# A minibinder at the strand and helix of SUMO

A phenylalanine stood at the centre of the binding site on the small ubiquitin-related modifier (SUMO), projecting from a β-strand into the hydrophobic groove between that strand and a helix. A 93-residue minibinder laid its first helix along this groove, paired a strand with the target's strand, and rested its second helix against the target's helix. All structures and changes in binding described here were predicted by computation, and none was observed in an experiment.

Target sequence: VANKKPKEGVKTENNDHINLKVVGQDSSVVQFKIKRHTPLSKLMKCLSMRQIRFQFDGQPINETDTPAQLEMEDEDTIDVFQQQTGSVC

Starting binder: SYVLREYIVSFEVISDGEVFPFNIPVTLEVREEMGERERRRVRRRLEEIRDLLQFAAATQLILLRRQGVTSRAELMRLIRQALRRFIRFLLNN

The predicted pose of the binder on its target:
């Protein structure tokens, strides 16, 4: 059952979950929790059609990658970019 | 035989100490008789969906703020809307 709402500061059983952060180009940060083995491919495929790209450790994240395959650890960051016609530089 | 059941997927994302909670309905096809194997399958599927929705919500929050959306109510509404589309995509693919 997924209808469990954790209270502030209360952790659920955390066997395979890690806390990750998404960092935007304006340095804003959003934190979320995800299992190390969650396949990201379907979501990234959908988002790549909207010209959104993700990088970890300066390298593009491939559509087949999981946090475990990328060796992500707790508190690691993922950079997000929105690509438009013509580079933003 | 399968029936449709609605589940509420709950999670939150955190930005600058501000908590953005979501309670998202997800409808799954489940076996009418819920044995231990089916309960585990459903739980695993819902956990996967929850994880993907957290990632999607975090991404949308960042992008919407960059686009100039500053109202918490508007952010929540737009993110919730985007998550419904992602669920439809995930369940049909």
């Amino acid at each position: 059952v997924a209808n469990k709402k954790p209270k502030e500061g209360v952790k659920t059983e955390n066997n395979d979950h890690i806390n990750l952060k998404v960092v935007g180009q304006d340095s804003s940060v959003v934190q979320f929790k995800i299992k190390r083995h969650t396949p990201l491919s379907k979501l990234m495929k959908c988002l790549s059609m909207r010209q959104i790209r993700f990088q970890f450790d300066g390298q593009p994240i491939n559509e087949t990658d999981t946090p475990a395959q990328l060796e992500m650890e707790d508190e690691d960051t993922i950079d997000v970019f929105q690509q438009q016609t013509g580079s933003v530089c | 035989s399968y029936v449709l059941r609605e589940y509420i997927v709950s999670f939150e994302v955190i930005s600058d100490g501000e908590v953005f909670p979501f309670n998202i309905p997800v409808t799954l096809e489940v076996r009418e008789e819920m044995g231990e194997r089916e309960r585990r399958r459903v739980r695993r599927r819902l956990e996967e969906i929850r994880d993907l929705l957290q990632f999607a919500a975090a991404t949308q929050l960042i992008l919407l703020r960059r686009q100039g959306v500053t109202s918490r109510a508007e952010l929540m509404r737009l993110i919730r809307q985007a998550l419904r589309r992602f669920i439809r995509f995930l369940l049909n693919n």

Each trial altered the parent sequence, meaning the best design up to that point.

## The rim of the groove

The first trial changed binder aspartate 51 to glutamine and glutamine 54 to aspartate, and with this exchange the binder was predicted to bind less avidly. Asp51, in the first helix, had touched target Ile34 and Thr38 and formed hydrogen bonds with Thr38 and the backbone of Lys35. Gln54 had lain against the central phenylalanine, target Phe32, and bonded to the backbone of Lys33. The variant could not be placed reliably, so its contacts were unknown and neither change could be blamed alone. The starting design remained the parent sequence.

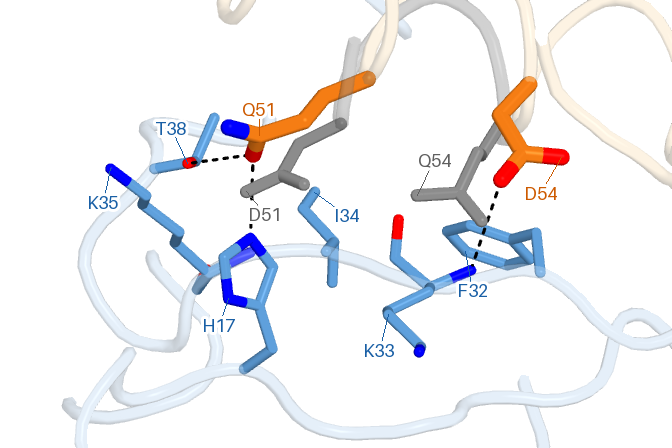
Aspartate 51 to glutamine and glutamine 54 to aspartate near target Phe32, Lys33, Lys35 and Thr38, with old side chains in gray, new ones in orange and target residues in blue. In every panel, a dashed line is a polar contact in that particular model; only those that persist from model to model count as bonds in the text.

## The valine patch

Predicted affinity following the change of binder isoleucine 62 to histidine turned out lower. From the first helix, Ile62 had nestled among target Val22, Val23, Gly24, Val30 and Val80. No dependable arrangement emerged for the histidine variant, but a flat, polar ring was probably a poor match for this aliphatic surface.

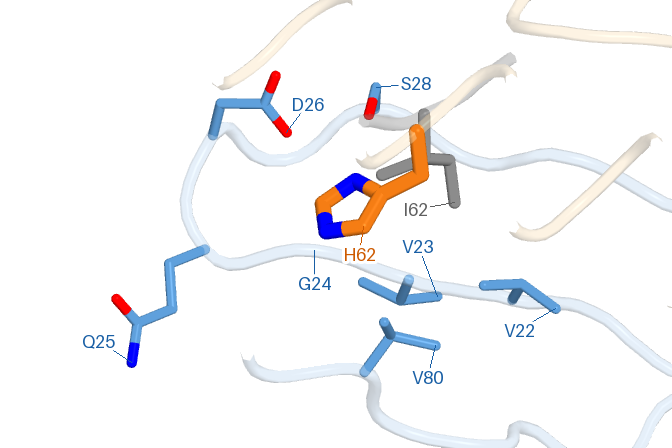
Isoleucine 62 to histidine, with target Val22, Val23, Gly24 and Val80.

Changing binder valine 13 to methionine together with isoleucine 62 to tyrosine brought a loss in modelled engagement of the target. Val13, on the binder's strand, had shared target Val30 with Ile62. The geometry of the new complex was uncertain. Tyrosine may have been too bulky for the patch, although its effect could not be separated from that of the methionine.

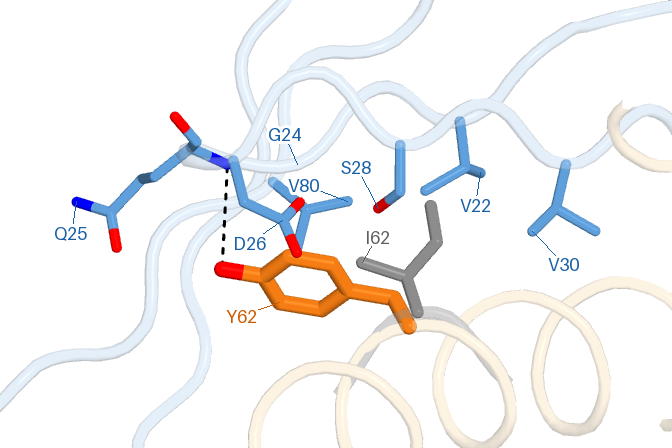
Isoleucine 62 to tyrosine, with target Val22, Gly24, Val30 and Val80.

## The floor of the groove

After the changes of valine 13 to isoleucine and phenylalanine 55 to methionine, the binder showed a large gain in predicted affinity over the parent sequence. Ile13 kept the contact with target Val30. Phe55 had reached from the first helix to target Val22, Phe32, Leu40, Leu43, Met44 and Phe54, and Met55 retained all but Val22 and Leu40. Elsewhere, binder Arg45 no longer lay near the like charge of target Lys42, and binder Phe86 lost touch with target Leu47.

A flexible methionine may have fitted the groove more comfortably than a rigid ring, and isoleucine may have covered Val30 more fully. The gain belonged to the pair, and both changes were carried forward.

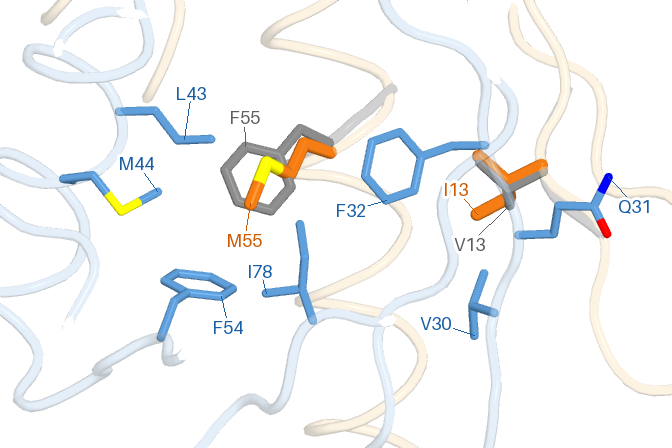
Phenylalanine 55 to methionine and valine 13 to isoleucine, with target Val30, Phe32, Leu43, Met44 and Phe54.

## The outer face of the target helix

As for phenylalanine 89 to leucine, in the second helix, the binder ended up binding worse in the prediction. In the parent sequence, the ring had spanned target Lys42, Lys45 and Cys46, whereas leucine reached only Cys46. The methylene groups of lysine offer a nonpolar surface, which a broad ring probably covered better.

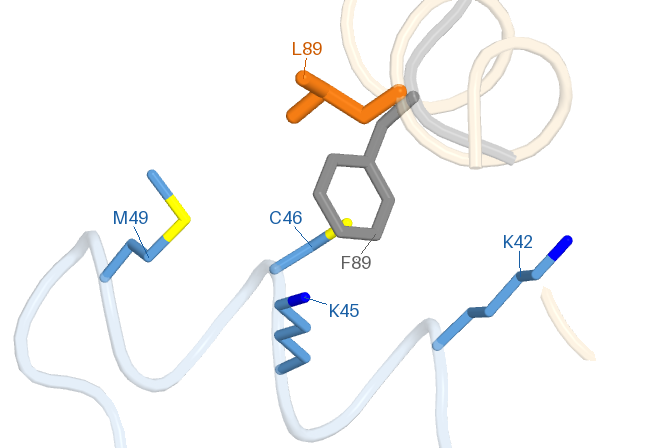
Phenylalanine 89 to leucine, with target Lys42, Lys45 and Cys46.

The computed affinity conferred by changing binder threonine 59 to methionine and phenylalanine 89 to glutamate trailed far behind that of the parent sequence. Met59, in the first helix, kept threonine's contact with target Phe54 and added Ile52. Glu89 left both target lysines, touched Cys46 and Ser48, and formed hydrogen bonds with Ser48 and the backbone of Leu47. Among other shifts, binder Glu48 gained a salt bridge to target Lys42, while binder Asn93 lost its backbone hydrogen bond to that residue. The new polar contacts may not have repaid the loss of the ring, but Met59 could also have contributed.

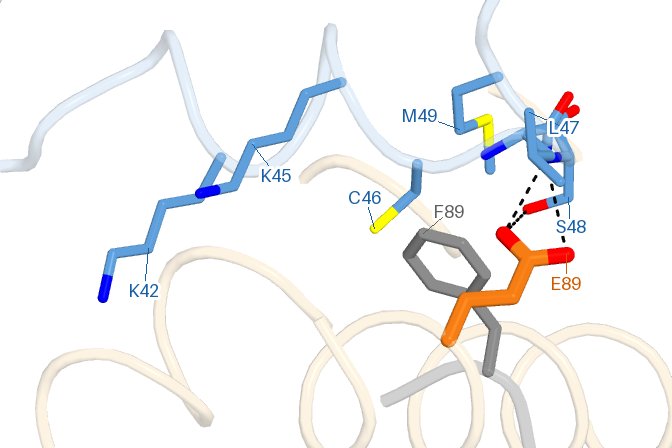
Phenylalanine 89 to glutamate, with target Lys42, Lys45, Cys46, Leu47 and Ser48.

With phenylalanine 89 to isoleucine, the binder was expected to bind far less avidly. Like leucine, isoleucine met only target Cys46, and a new contact between binder Asn93 and target Lys42 apparently did not compensate. The contacts did not explain why isoleucine fared worse than leucine. Phe89 stayed in the parent sequence.

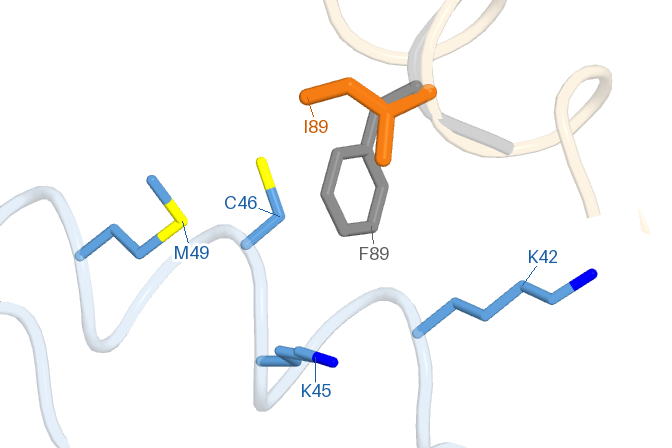
Phenylalanine 89 to isoleucine, with target Lys42, Lys45 and Cys46.

## The groove and its helical wall

Modelled affinity following the changes of binder methionine 55 to glutamate and isoleucine 62 to threonine turned out much lower. Met55 had lain among target Phe32, Leu43, Met44 and Phe54, and Ile62 on the valine patch. The variant yielded no trustworthy structure of the complex. Burying a carboxylate and replacing a hydrophobic side chain with a smaller, polar one could each have been costly.

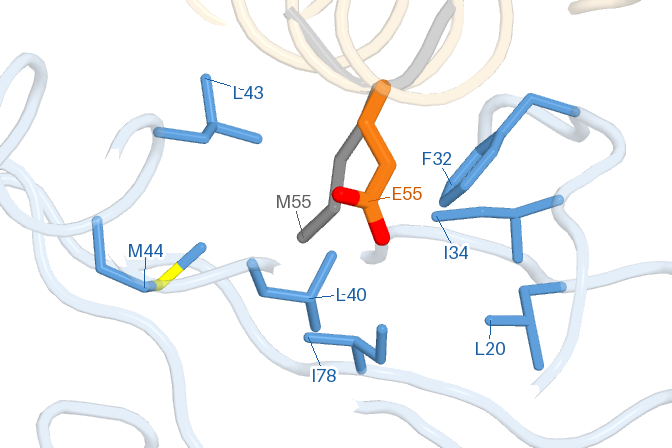
Methionine 55 to glutamate, superimposed on the earlier design's pose, with target Phe32, Ile34, Leu40, Leu43 and Met44.

The predicted outcome of changing binder methionine 55 to valine was a loss of engagement. Valine kept target Phe32 and Leu43 and picked up Ile34, but no longer reached Met44 or Phe54. Hydrophobicity alone therefore seemed insufficient, and the position probably also needed length.

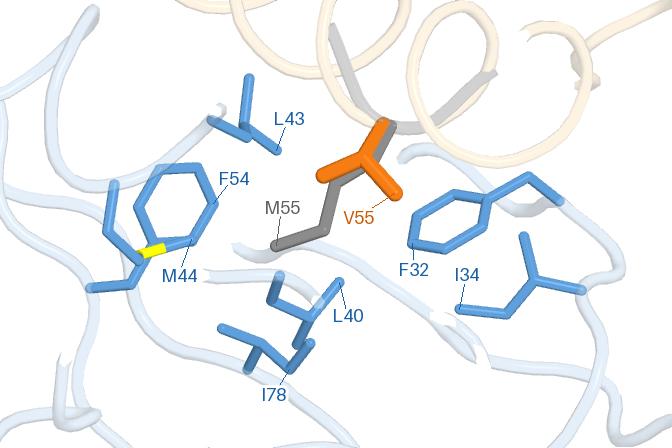
Methionine 55 to valine, with target Phe32, Ile34, Leu43, Met44 and Phe54.

After the change of alanine 56 to phenylalanine, the binder showed a gain in computed affinity over the parent sequence. Alanine had only grazed target Leu43, while the ring extended from the first helix to both Leu43 and Leu47. Covering this nonpolar wall apparently outweighed the contacts lost between binder Leu52 and target Leu43 and between binder Arg66 and target Gln25, as well as the return of binder Arg45 to the vicinity of target Lys42. Phe56 was carried forward.

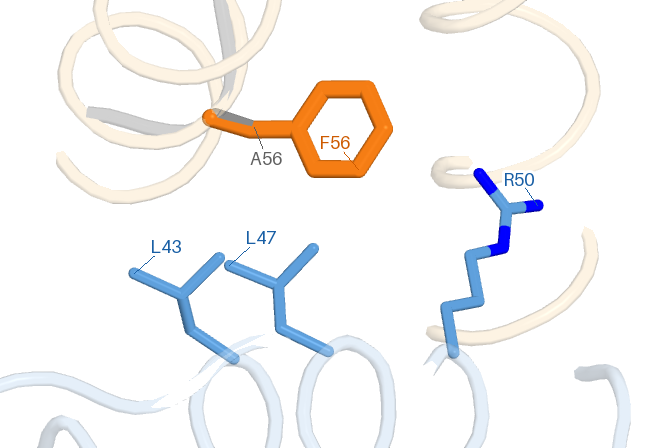
Alanine 56 to phenylalanine, with target Leu43, Leu47 and Arg50.

As for phenylalanine 89 to tryptophan, the modelled binder ended up binding about as well as before. The indole spanned the same target residues, Lys42, Lys45 and Cys46, and binder Arg66 again rested against target Gln25. This supported the inference that an aromatic face suited the position, with no benefit from a larger one. Phenylalanine was retained.

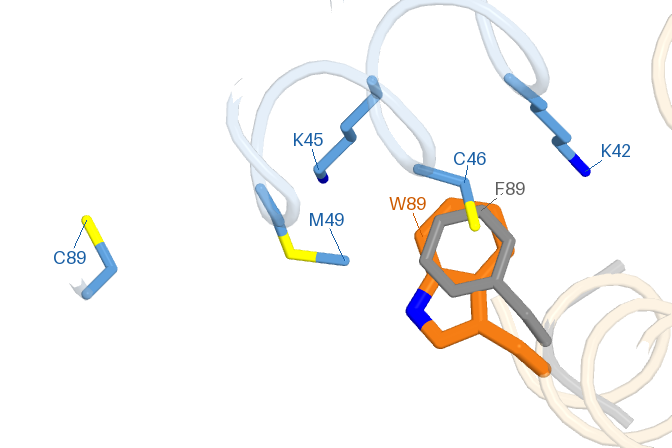
Phenylalanine 89 to tryptophan, with target Lys42, Lys45, Cys46 and Met49.

## The target's sheet and adjoining loop

The predicted affinity conferred by changing binder isoleucine 62 to arginine fell far below that of the parent sequence. Isoleucine had fitted against the target's valines and Gly24, and the arginine variant could not be positioned with confidence. A long, charged side chain presumably found nothing on that patch to replace the water around it.

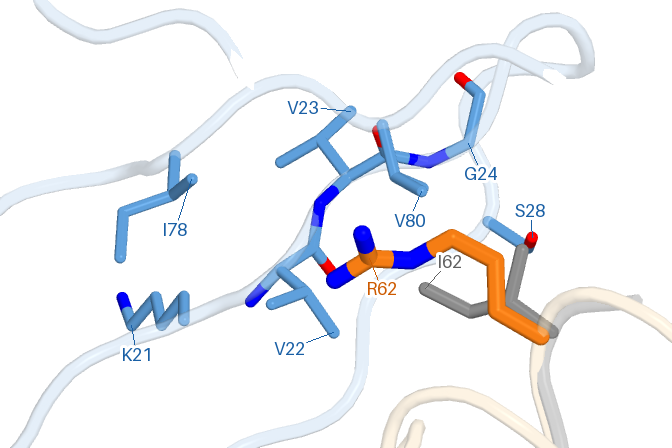
Isoleucine 62 to arginine, superimposed on the earlier design's pose, with target Val22, Val23, Gly24 and Val80.

With glutamine 54 to serine, the binder was predicted to bind more avidly. Serine stayed against target Phe32 but gave up the hydrogen bond to the backbone of Lys33, so the contacts offered no reason for the gain. That bond was evidently dispensable in the model, and Ser54 entered the parent sequence.

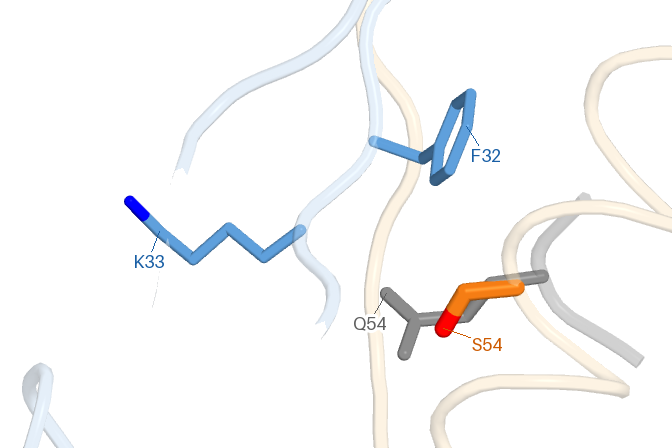
Glutamine 54 to serine, with target Phe32 and Lys33.

Computed affinity following the changes of binder glutamate 12 to tryptophan and arginine 66 to asparagine turned out essentially unchanged. Glu12, on the strand, had only brushed target Gln31, and tryptophan found no lasting partner. Arg66, in the first helix, had leaned on target Gln25 and formed a hydrogen bond with it, whereas asparagine scarcely reached Asp26. Both positions seemed peripheral, unless opposing effects had cancelled. Neither change was kept.

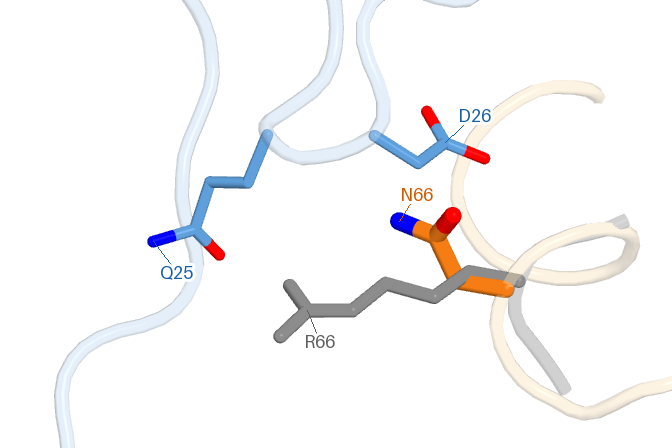
Arginine 66 to asparagine, with target Gln25 and Asp26.

## The flanks of the interface

The outcome of changing binder phenylalanine 86 to serine was a loss in predicted engagement. From the second helix, Phe86 had covered target Leu43 and Cys46, while serine made only glancing contact with Cys46 and Arg50. The backbone hydrogen bond from binder Asn93 to target Lys42 also disappeared. Reduced nonpolar coverage of the target helix was the likely cause, and Phe86 was retained.

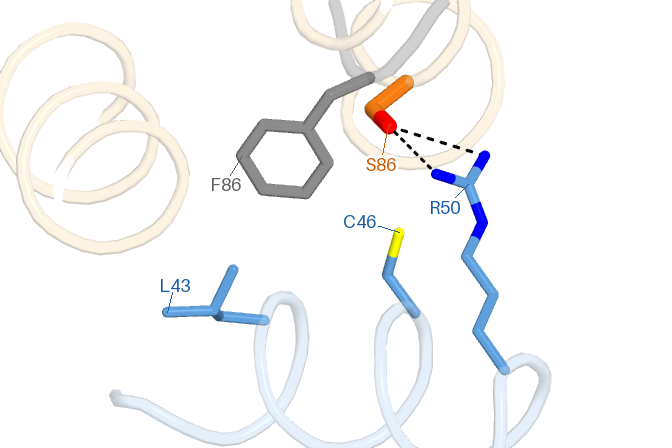
Phenylalanine 86 to serine, with target Leu43, Cys46 and Arg50.

After the changes of isoleucine 13 to glutamate and leucine 52 to tryptophan, the binder showed a loss in modelled affinity relative to the parent sequence. Ile13 had rested on target Val30, but glutamate merely skimmed Val29 and Val30. Trp52, in the first helix, kept leucine's contact with target Thr38, exchanged Leu40 for Lys42 and bonded to the backbone of Pro39.

The strand pairing also shifted. Binder Ile14 and Ser15 lost their hydrogen bonds to target Gln31 and Val29, while binder Glu12 paired with Gln31 and binder Phe11 moved onto Val30. Binder Ser54 left target Phe32. A charge at position 13 may have pushed the strand out of register, although the tryptophan's share was unknown. Both changes were set aside.

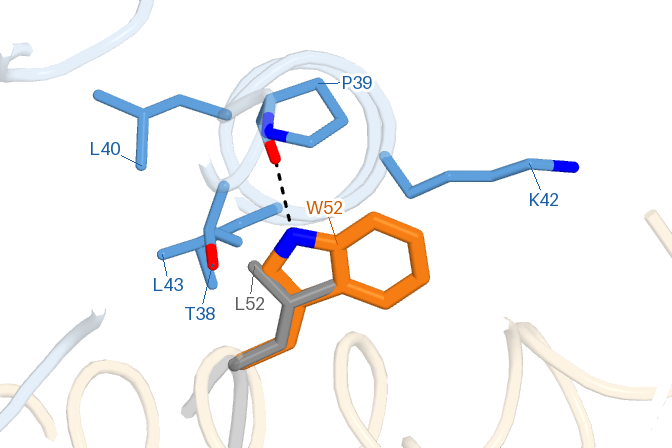
Leucine 52 to tryptophan, with target Thr38, Pro39, Leu40 and Lys42.

## The whole interface

The best design overall carried valine 13 to isoleucine, glutamine 54 to serine, phenylalanine 55 to methionine and alanine 56 to phenylalanine. It was predicted to bind far better than the starting design, and its interface was modelled with confidence.

Final binder: SYVLREYIVSFEIISDGEVFPFNIPVTLEVREEMGERERRRVRRRLEEIRDLLSMFAATQLILLRRQGVTSRAELMRLIRQALRRFIRFLLNN

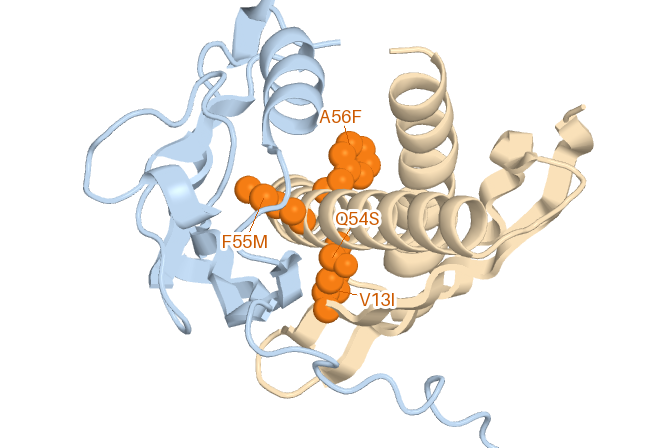
The final complex, with the target in pale blue, the binder in pale orange and side chains that differ from the start as orange spheres.

The predictions favored a binder that filled the groove with well-fitted nonpolar side chains: a long, flexible methionine at position 55 beside target Phe32, and isoleucine at 62 on the valine patch. Against the target helix they favored aromatic rings, with phenylalanine at 56 and 86 and either phenylalanine or tryptophan at 89. Serine was preferred to glutamine at 54. The best design also had a nonpolar residue at 13, strand pairing through Ile14, hydrogen bonds from Asp51 and leucine at 52, although none of these was tested alone.

The predictions disfavored polar, charged or bulky replacements at 62, short side chains at 55 and 86, and loss of the ring at 89. Variants that placed glutamate at the nonpolar positions 13, 55 or 89, each alongside another change, all fell behind, even where new hydrogen bonds formed.